# Side-chain replacements in a minibinder against a streptococcal MmcQ-like protein

Sequence of the target, an MmcQ-like protein from Streptococcus: MKFTKRQLLDWLLDVTGAEEVYPFTREKSKYTPVIRHRRNQKMLALVTEKDGNLLLNLKLKPEQVENMLETKGVIPAYHMNKKHWLTVLVNETELTENELKNMVLESSQLTQG

Sequence of the starting minibinder: SEEEVKEALMEIADELLEILEEMEDYVDDLRDRGEISPEETRELMQAAEEFLGAVMRFAEAIQ

Backbone model:
Amino acid sequence: MKFTKRQLLDWLLDVTGAEEVYPFTREKSKYTPVIRHRRNQKMLALVTEKDGNLLLNLKLKPEQVENMLETKGVIPAYHMNKKHWLTVLVNETELTENELKNMVLESSQLTQG
Amino acid sequence: SEEEVKEALMEIADELLEILEEMEDYVDDLRDRGEISPEETRELMQAAEEFLGAVMRFAEAIQ
């Protein structure tokens, strides 16, 4: 599967029903999009770009993080806690769209507290 | 060397991210035990988010 940044963000909103916010930058030209629950304000996903790659950071249980790091296109979390988060290179990963969706839903579930 | 300094600074950023996760877990535990209000929880989580942003900016400046 191949995503543009906007397509990925729209897909994340459709899957989770959450909101897209830009909490980390003071200038509008350099925004880091965050997918966040409306009710509790917790971040469930973070989207960045680095070296021509579209990166999706997701929260999983620590054992699942370790297991998933053996997957092509899944790396230790970029700019997030590496025990509880991992990074998917969404356009380079061997994950199917359904597998990625399940990871997104898990991240959403873990952050609903 | 410059590369060794950058790597050391990035490891510090990673350590800060670990501390942040522990702080958030503790805040959740306090809320679940009724030790802080929902409003206090929201304020602490917003502060944690701002801290995360600062660490991300620090890491970006190193690269």

All structures and binding outcomes here were predicted, and none rests on an experimental measurement.

## Glutamate 49 to tyrosine

Replacing glutamate 49 with tyrosine, in the binder's second helix, increased predicted affinity, and this candidate became the incumbent. The starting design could not be placed reliably on the target. Tyr49 lay against the target's Pro23, Phe24, Val34, Arg36 and Met43 and hydrogen-bonded to the backbone of Gln41 and Met43. An aromatic ring with a polar tip probably suited this mix of nonpolar surface and exposed backbone.

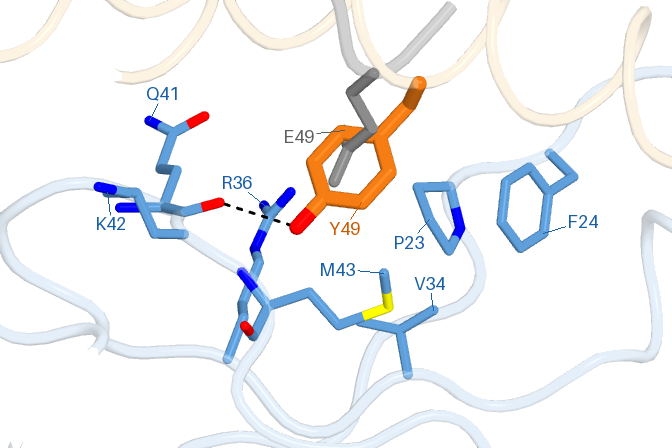
Glutamate 49 (gray) to tyrosine (orange), with target residues in blue, including Pro23, Phe24, Val34, Arg36 and Met43. These views use one predicted model apiece and draw its polar contacts as dashes; the text counts only contacts that most of the models share.

## Leucine 17 to tyrosine

The modelled interaction got weaker when leucine 17, in the first helix, became tyrosine. Leu17 had rested against the target's Met80 and Asn81, whereas the candidate had no dependable binding position. The larger, stiffer ring may not have fitted beside that loop, and leucine stayed.

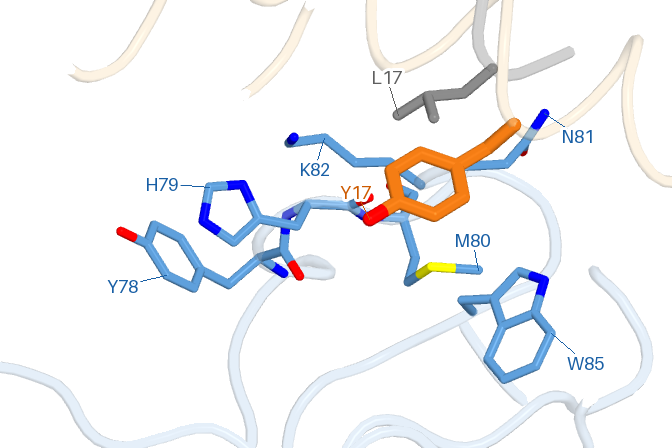
Leucine 17 to tyrosine, superimposed on the incumbent's pose, near target Met80 and Asn81.

## Arginine 57 to isoleucine

Changing arginine 57 to isoleucine, in the second helix, left predicted affinity about the same. Arg57 had touched the target's Arg26, bringing like charges together. Ile57 kept the contact without the charge, but removing the repulsion was apparently not enough, and the replacement was not kept.

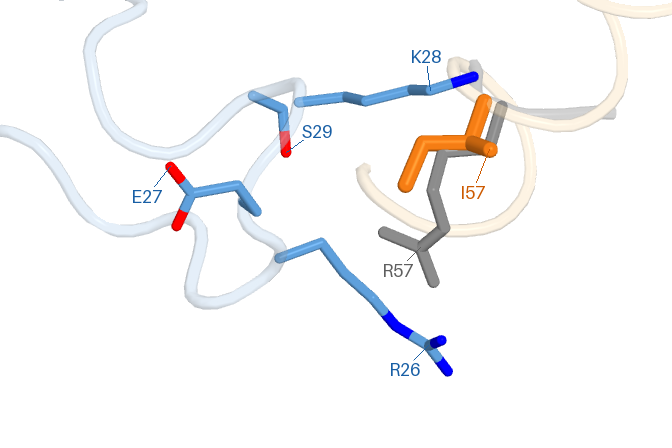
Arginine 57 to isoleucine, beside the target segment from Arg26 to Ser29.

## Glutamate 60 to aspartate

With glutamate 60 changed to aspartate, late in the second helix, the candidate was predicted to bind more tightly and became the incumbent. Glu60 had touched and hydrogen-bonded to the target's His79. Asp60 did the same and also bonded to Tyr78, suggesting that the shorter chain positioned its carboxylate better.

Elsewhere, binder Asp14 traded a salt bridge with target Lys82 for hydrogen bonds to Asn81 and the Lys82 backbone, and binder Glu18 gained a salt bridge with target Lys83.

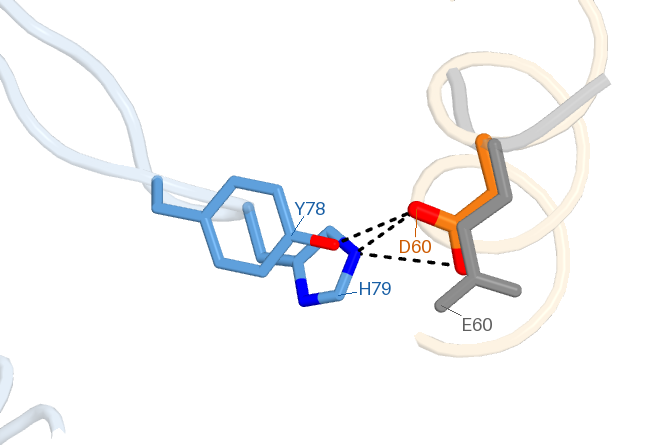
Glutamate 60 to aspartate, with target Tyr78 and His79.

## Glycine 53 to leucine

Predicted affinity decreased sharply on changing glycine 53 to leucine in the second helix. Gly53 had only grazed the target's Phe24, and with leucine there the binder's placement became uncertain. Glycine, which was retained, probably left room for the helix to approach that ring.

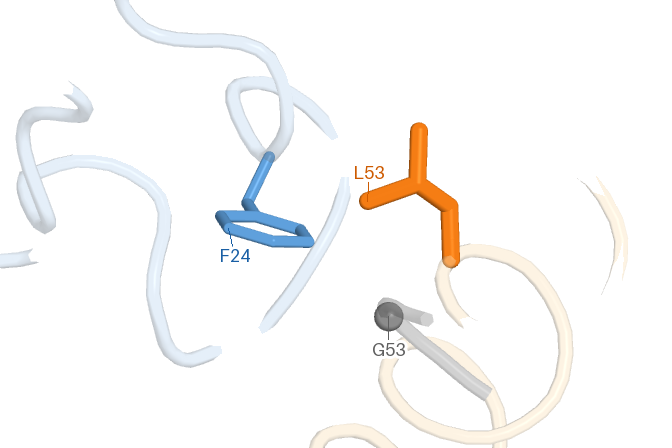
Glycine 53 to leucine, with target Phe24.

## Arginine 57 to glutamate

Replacing arginine 57 with glutamate made the modelled interaction stronger, and the change was carried forward. Where arginine had set a positive charge near the target's Arg26, Glu57 formed a salt bridge with it and also leaned on Lys28. Binder Ala54 gained contact with Arg26 too. Since neutral isoleucine had made little difference in an earlier incumbent, the opposite charge seemed to be what mattered.

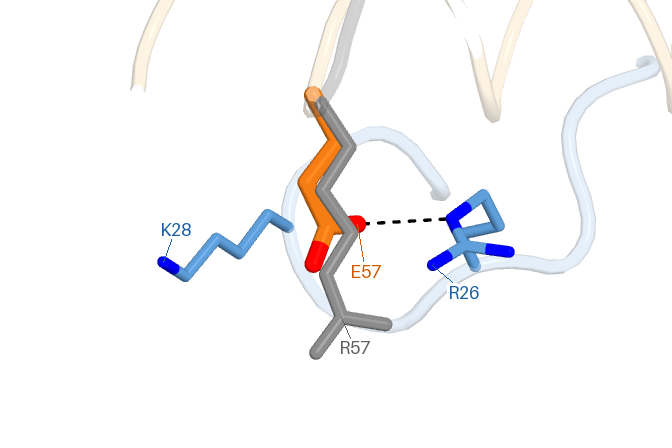
Arginine 57 to glutamate, with target Arg26 and Lys28.

## Glutamate 21 to aspartate

Shortening glutamate 21 to aspartate, in the first helix, decreased predicted affinity, so the incumbent stood. Both side chains formed a salt bridge with the target's Lys59, but only glutamate touched and hydrogen-bonded to Trp85, presumably because of its longer reach. Binder Asp14 also lost its hydrogen bonds to target Asn81, and binder Tyr49 its contact with target Arg36.

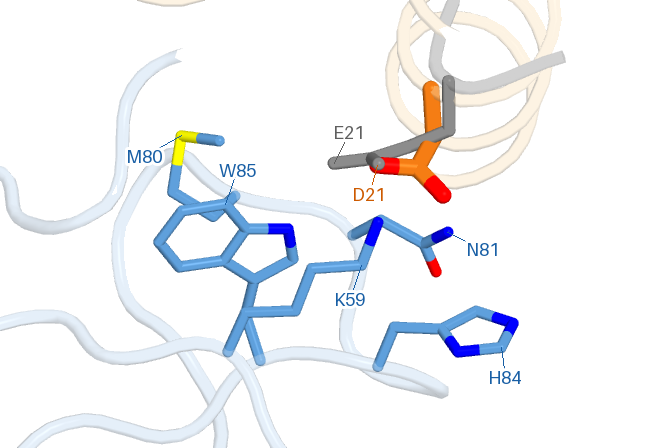
Glutamate 21 to aspartate, near target Lys59, Asn81 and Trp85.

## Aspartate 32 to arginine

The candidate changing aspartate 32 to arginine, in the first helix, was expected to be a stronger binder and took over as incumbent. Asp32 had formed a salt bridge with the target's Arg39, whereas Arg32 lay against the target's terminal Gly113. Binder Arg31 gained contact with target Asn40, while binder Glu18 lost its bridge to target Lys83. With salt bridges exchanged for simple packing, the contacts did not readily explain the gain.

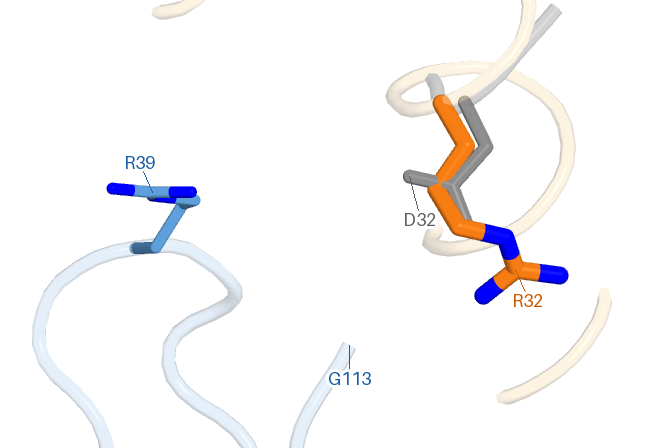
Aspartate 32 to arginine, with target Arg39 and Gly113.

## Glutamate 21 to aspartate, with Arg32 present

In the new incumbent, changing glutamate 21 to aspartate again weakened the modelled interaction and was not adopted. Asp21 gained a salt bridge with the target's Lys59 and both touched and hydrogen-bonded to Asn81, but it gave up Trp85. Binder Asp14 exchanged its hydrogen bonds to target Asn81 and Lys82 for a salt bridge with Lys82. New contacts from binder Leu17 and Met56 to target His79 apparently did not compensate.

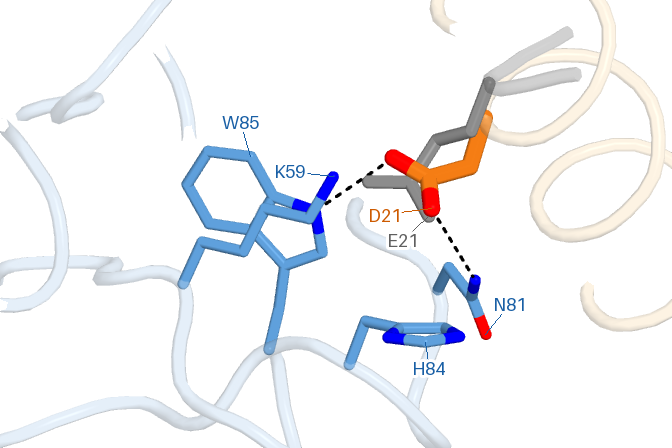
Glutamate 21 to aspartate, with target Lys59, Asn81, His84 and Trp85.

## Glutamate 21 to valine

With glutamate 21 changed to valine, the candidate was predicted to bind far more weakly and was set aside. Glutamate had lain against the target's Trp85 and hydrogen-bonded to it; valine merely brushed Met80 and Trp85. Binder Asp14 again lost its hydrogen bonds. Together with the aspartate results, this suggested that position 21 needed both length and a polar end.

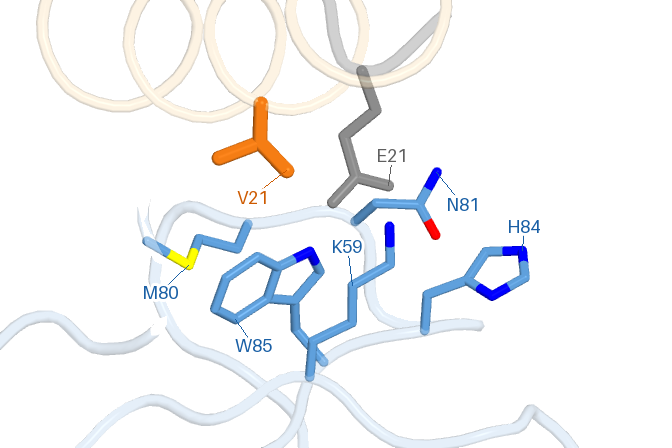
Glutamate 21 to valine, near target Lys59, Met80 and Trp85.

## Aspartate 14 to threonine

A large decrease in predicted affinity followed the change of aspartate 14 to threonine in the first helix. Asp14 had hydrogen-bonded to the target's Asn81 through both its side chain and its backbone, and it had touched Lys82 and bonded to that residue's backbone. Thr14 made no lasting contact, although binder Glu21 picked up a bond to Asn81. The carboxylate probably held this loop in a way that a short, branched alcohol could not, and aspartate stayed.

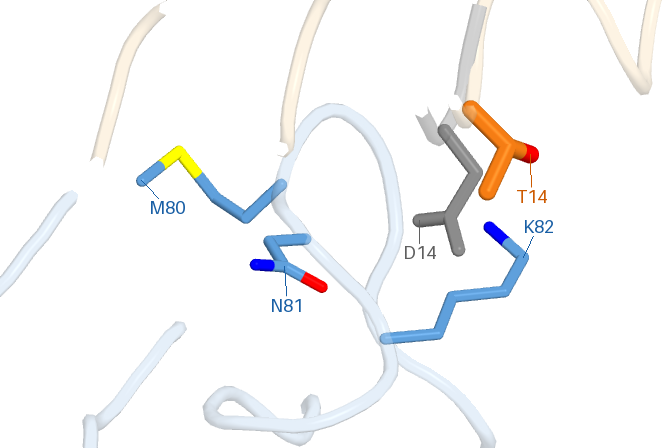
Aspartate 14 to threonine, with target Met80, Asn81 and Lys82.

## Methionine 56 to arginine

The modelled interaction became much weaker when methionine 56, in the second helix, was replaced with arginine. Met56 had nestled against the target's Phe24 and His79. Arg56 reached the target's Leu46, still touched His79 and bonded to its backbone, but left Phe24. Binder Asp14 also lost its hydrogen bonds. Losing the aromatic contact while bringing charge into a partly nonpolar site was the likely cost, and methionine was kept.

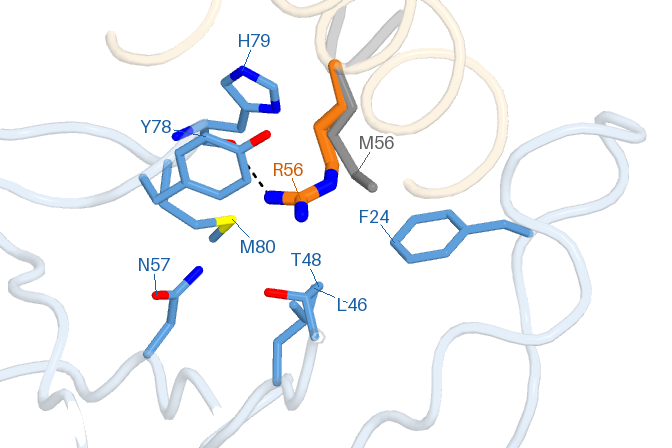
Methionine 56 to arginine, near target Phe24, Leu46 and His79.

## Aspartate 28 to asparagine

Changing aspartate 28 to asparagine, in the first helix, made little difference to predicted affinity, and the incumbent remained. Asp28 had touched the target's Asn40 and Lys42; Asn28 left Lys42 but added a hydrogen bond to the Asn40 backbone. Binder Arg31 and Arg32 gained bonds to the backbone of target Gly113, while Arg31 lost target Asn40 and binder Tyr49 lost target Val34. The gains and losses may have cancelled.

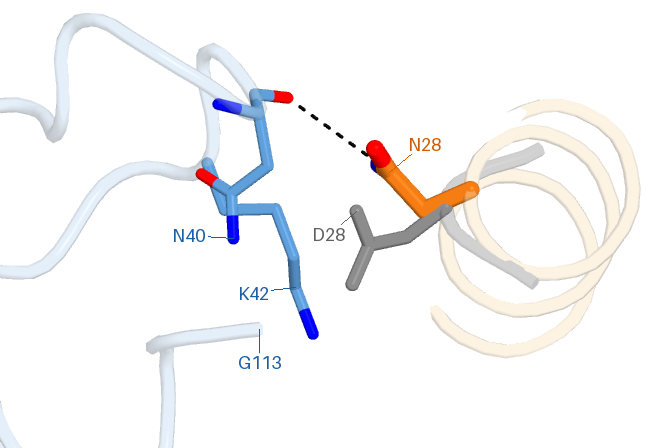
Aspartate 28 to asparagine, with target Asn40, Lys42 and Gly113.

## Methionine 56 to leucine

Replacing methionine 56 with leucine gave a candidate expected to be a much weaker binder, and it was dropped. Leu56 kept the target's His79 but, like arginine, missed Phe24, and binder Asp14 again lost its hydrogen bonds. Nonpolar character alone thus seemed insufficient; methionine's long, unbranched chain may have let it reach both rings.

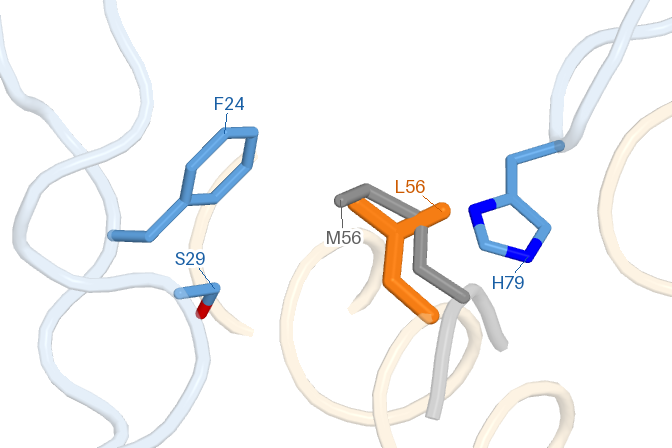
Methionine 56 to leucine, with target Phe24, Ser29 and His79.

## Arginine 31 to tyrosine

Predicted affinity decreased when arginine 31, in the first helix, became tyrosine. Arg31 had lain along the target's Arg39 and Asn40 despite sharing the charge of Arg39, whereas Tyr31 only skimmed Arg39. The packing of the flexible chain apparently outweighed the repulsion, and arginine stayed.

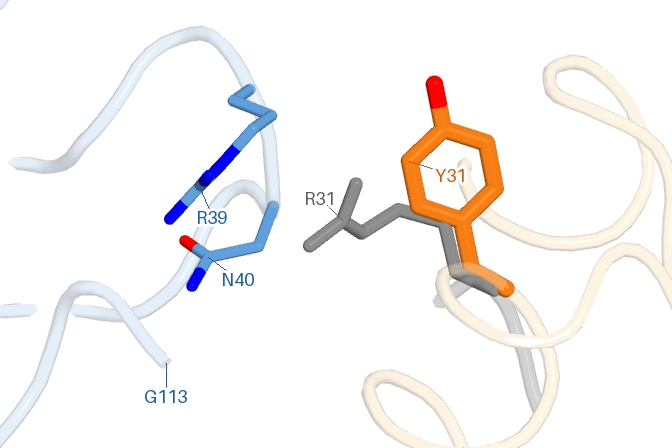
Arginine 31 to tyrosine, with target Arg39, Asn40 and Gly113.

## Arginine 42 to glycine

The modelled interaction was essentially unchanged by converting the binder's arginine 42 to glycine in the second helix. Arginine had rested on the target's Gln41, which glycine scarcely reached, so that contact probably contributed little. The replacement was not carried forward.

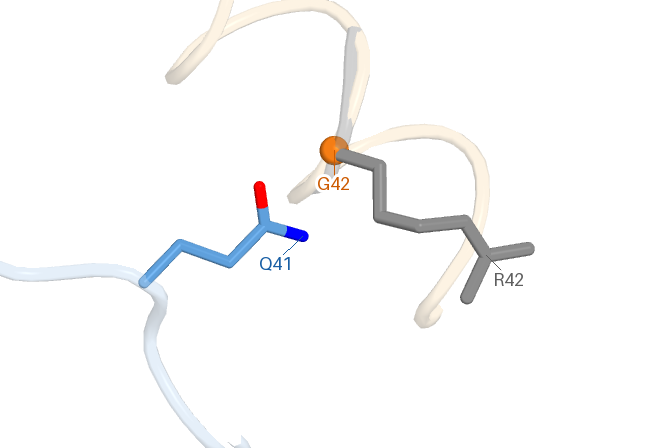
Arginine 42 to glycine, with target Gln41.

## The design with Arg32, Tyr49, Glu57 and Asp60

The best design combined glutamate 49 to tyrosine, glutamate 60 to aspartate, arginine 57 to glutamate and aspartate 32 to arginine. It was predicted to bind far more tightly than the starting design, with a confidently modelled interface.

Its sequence: SEEEVKEALMEIADELLEILEEMEDYVDDLRRRGEISPEETRELMQAAYEFLGAVMEFADAIQ

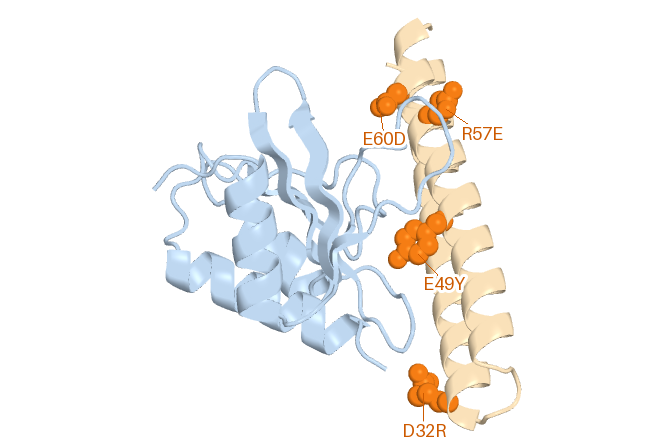
The whole final complex, with the target pale blue, the binder pale orange and side chains that differ from the start as orange spheres.

On the binder's second helix, the predictions favored tyrosine at 49 for the target patch around Phe24 and Met43, and methionine at 56 to span target Phe24 and His79. They also favored glutamate at 57 opposite target Arg26, and the shorter aspartate at 60 beside target Tyr78 and His79.

On the first helix, they favored aspartate at 14 and leucine at 17 against the target loop from Met80 to Lys82, and glutamate at 21 to reach target Trp85. Arginines were preferred at 31 and 32, near target Asn40 and Gly113. Positions 28 and 42 tolerated the replacements tried.

The predictions argued against added bulk at 17 or 53, shorter side chains at 21, tyrosine at 31, and either leucine or arginine at 56. They also favored preserving the hydrogen bonds from binder Asp14 to target Asn81, whose loss repeatedly accompanied weaker predicted binding, even when the replacement lay on the other helix.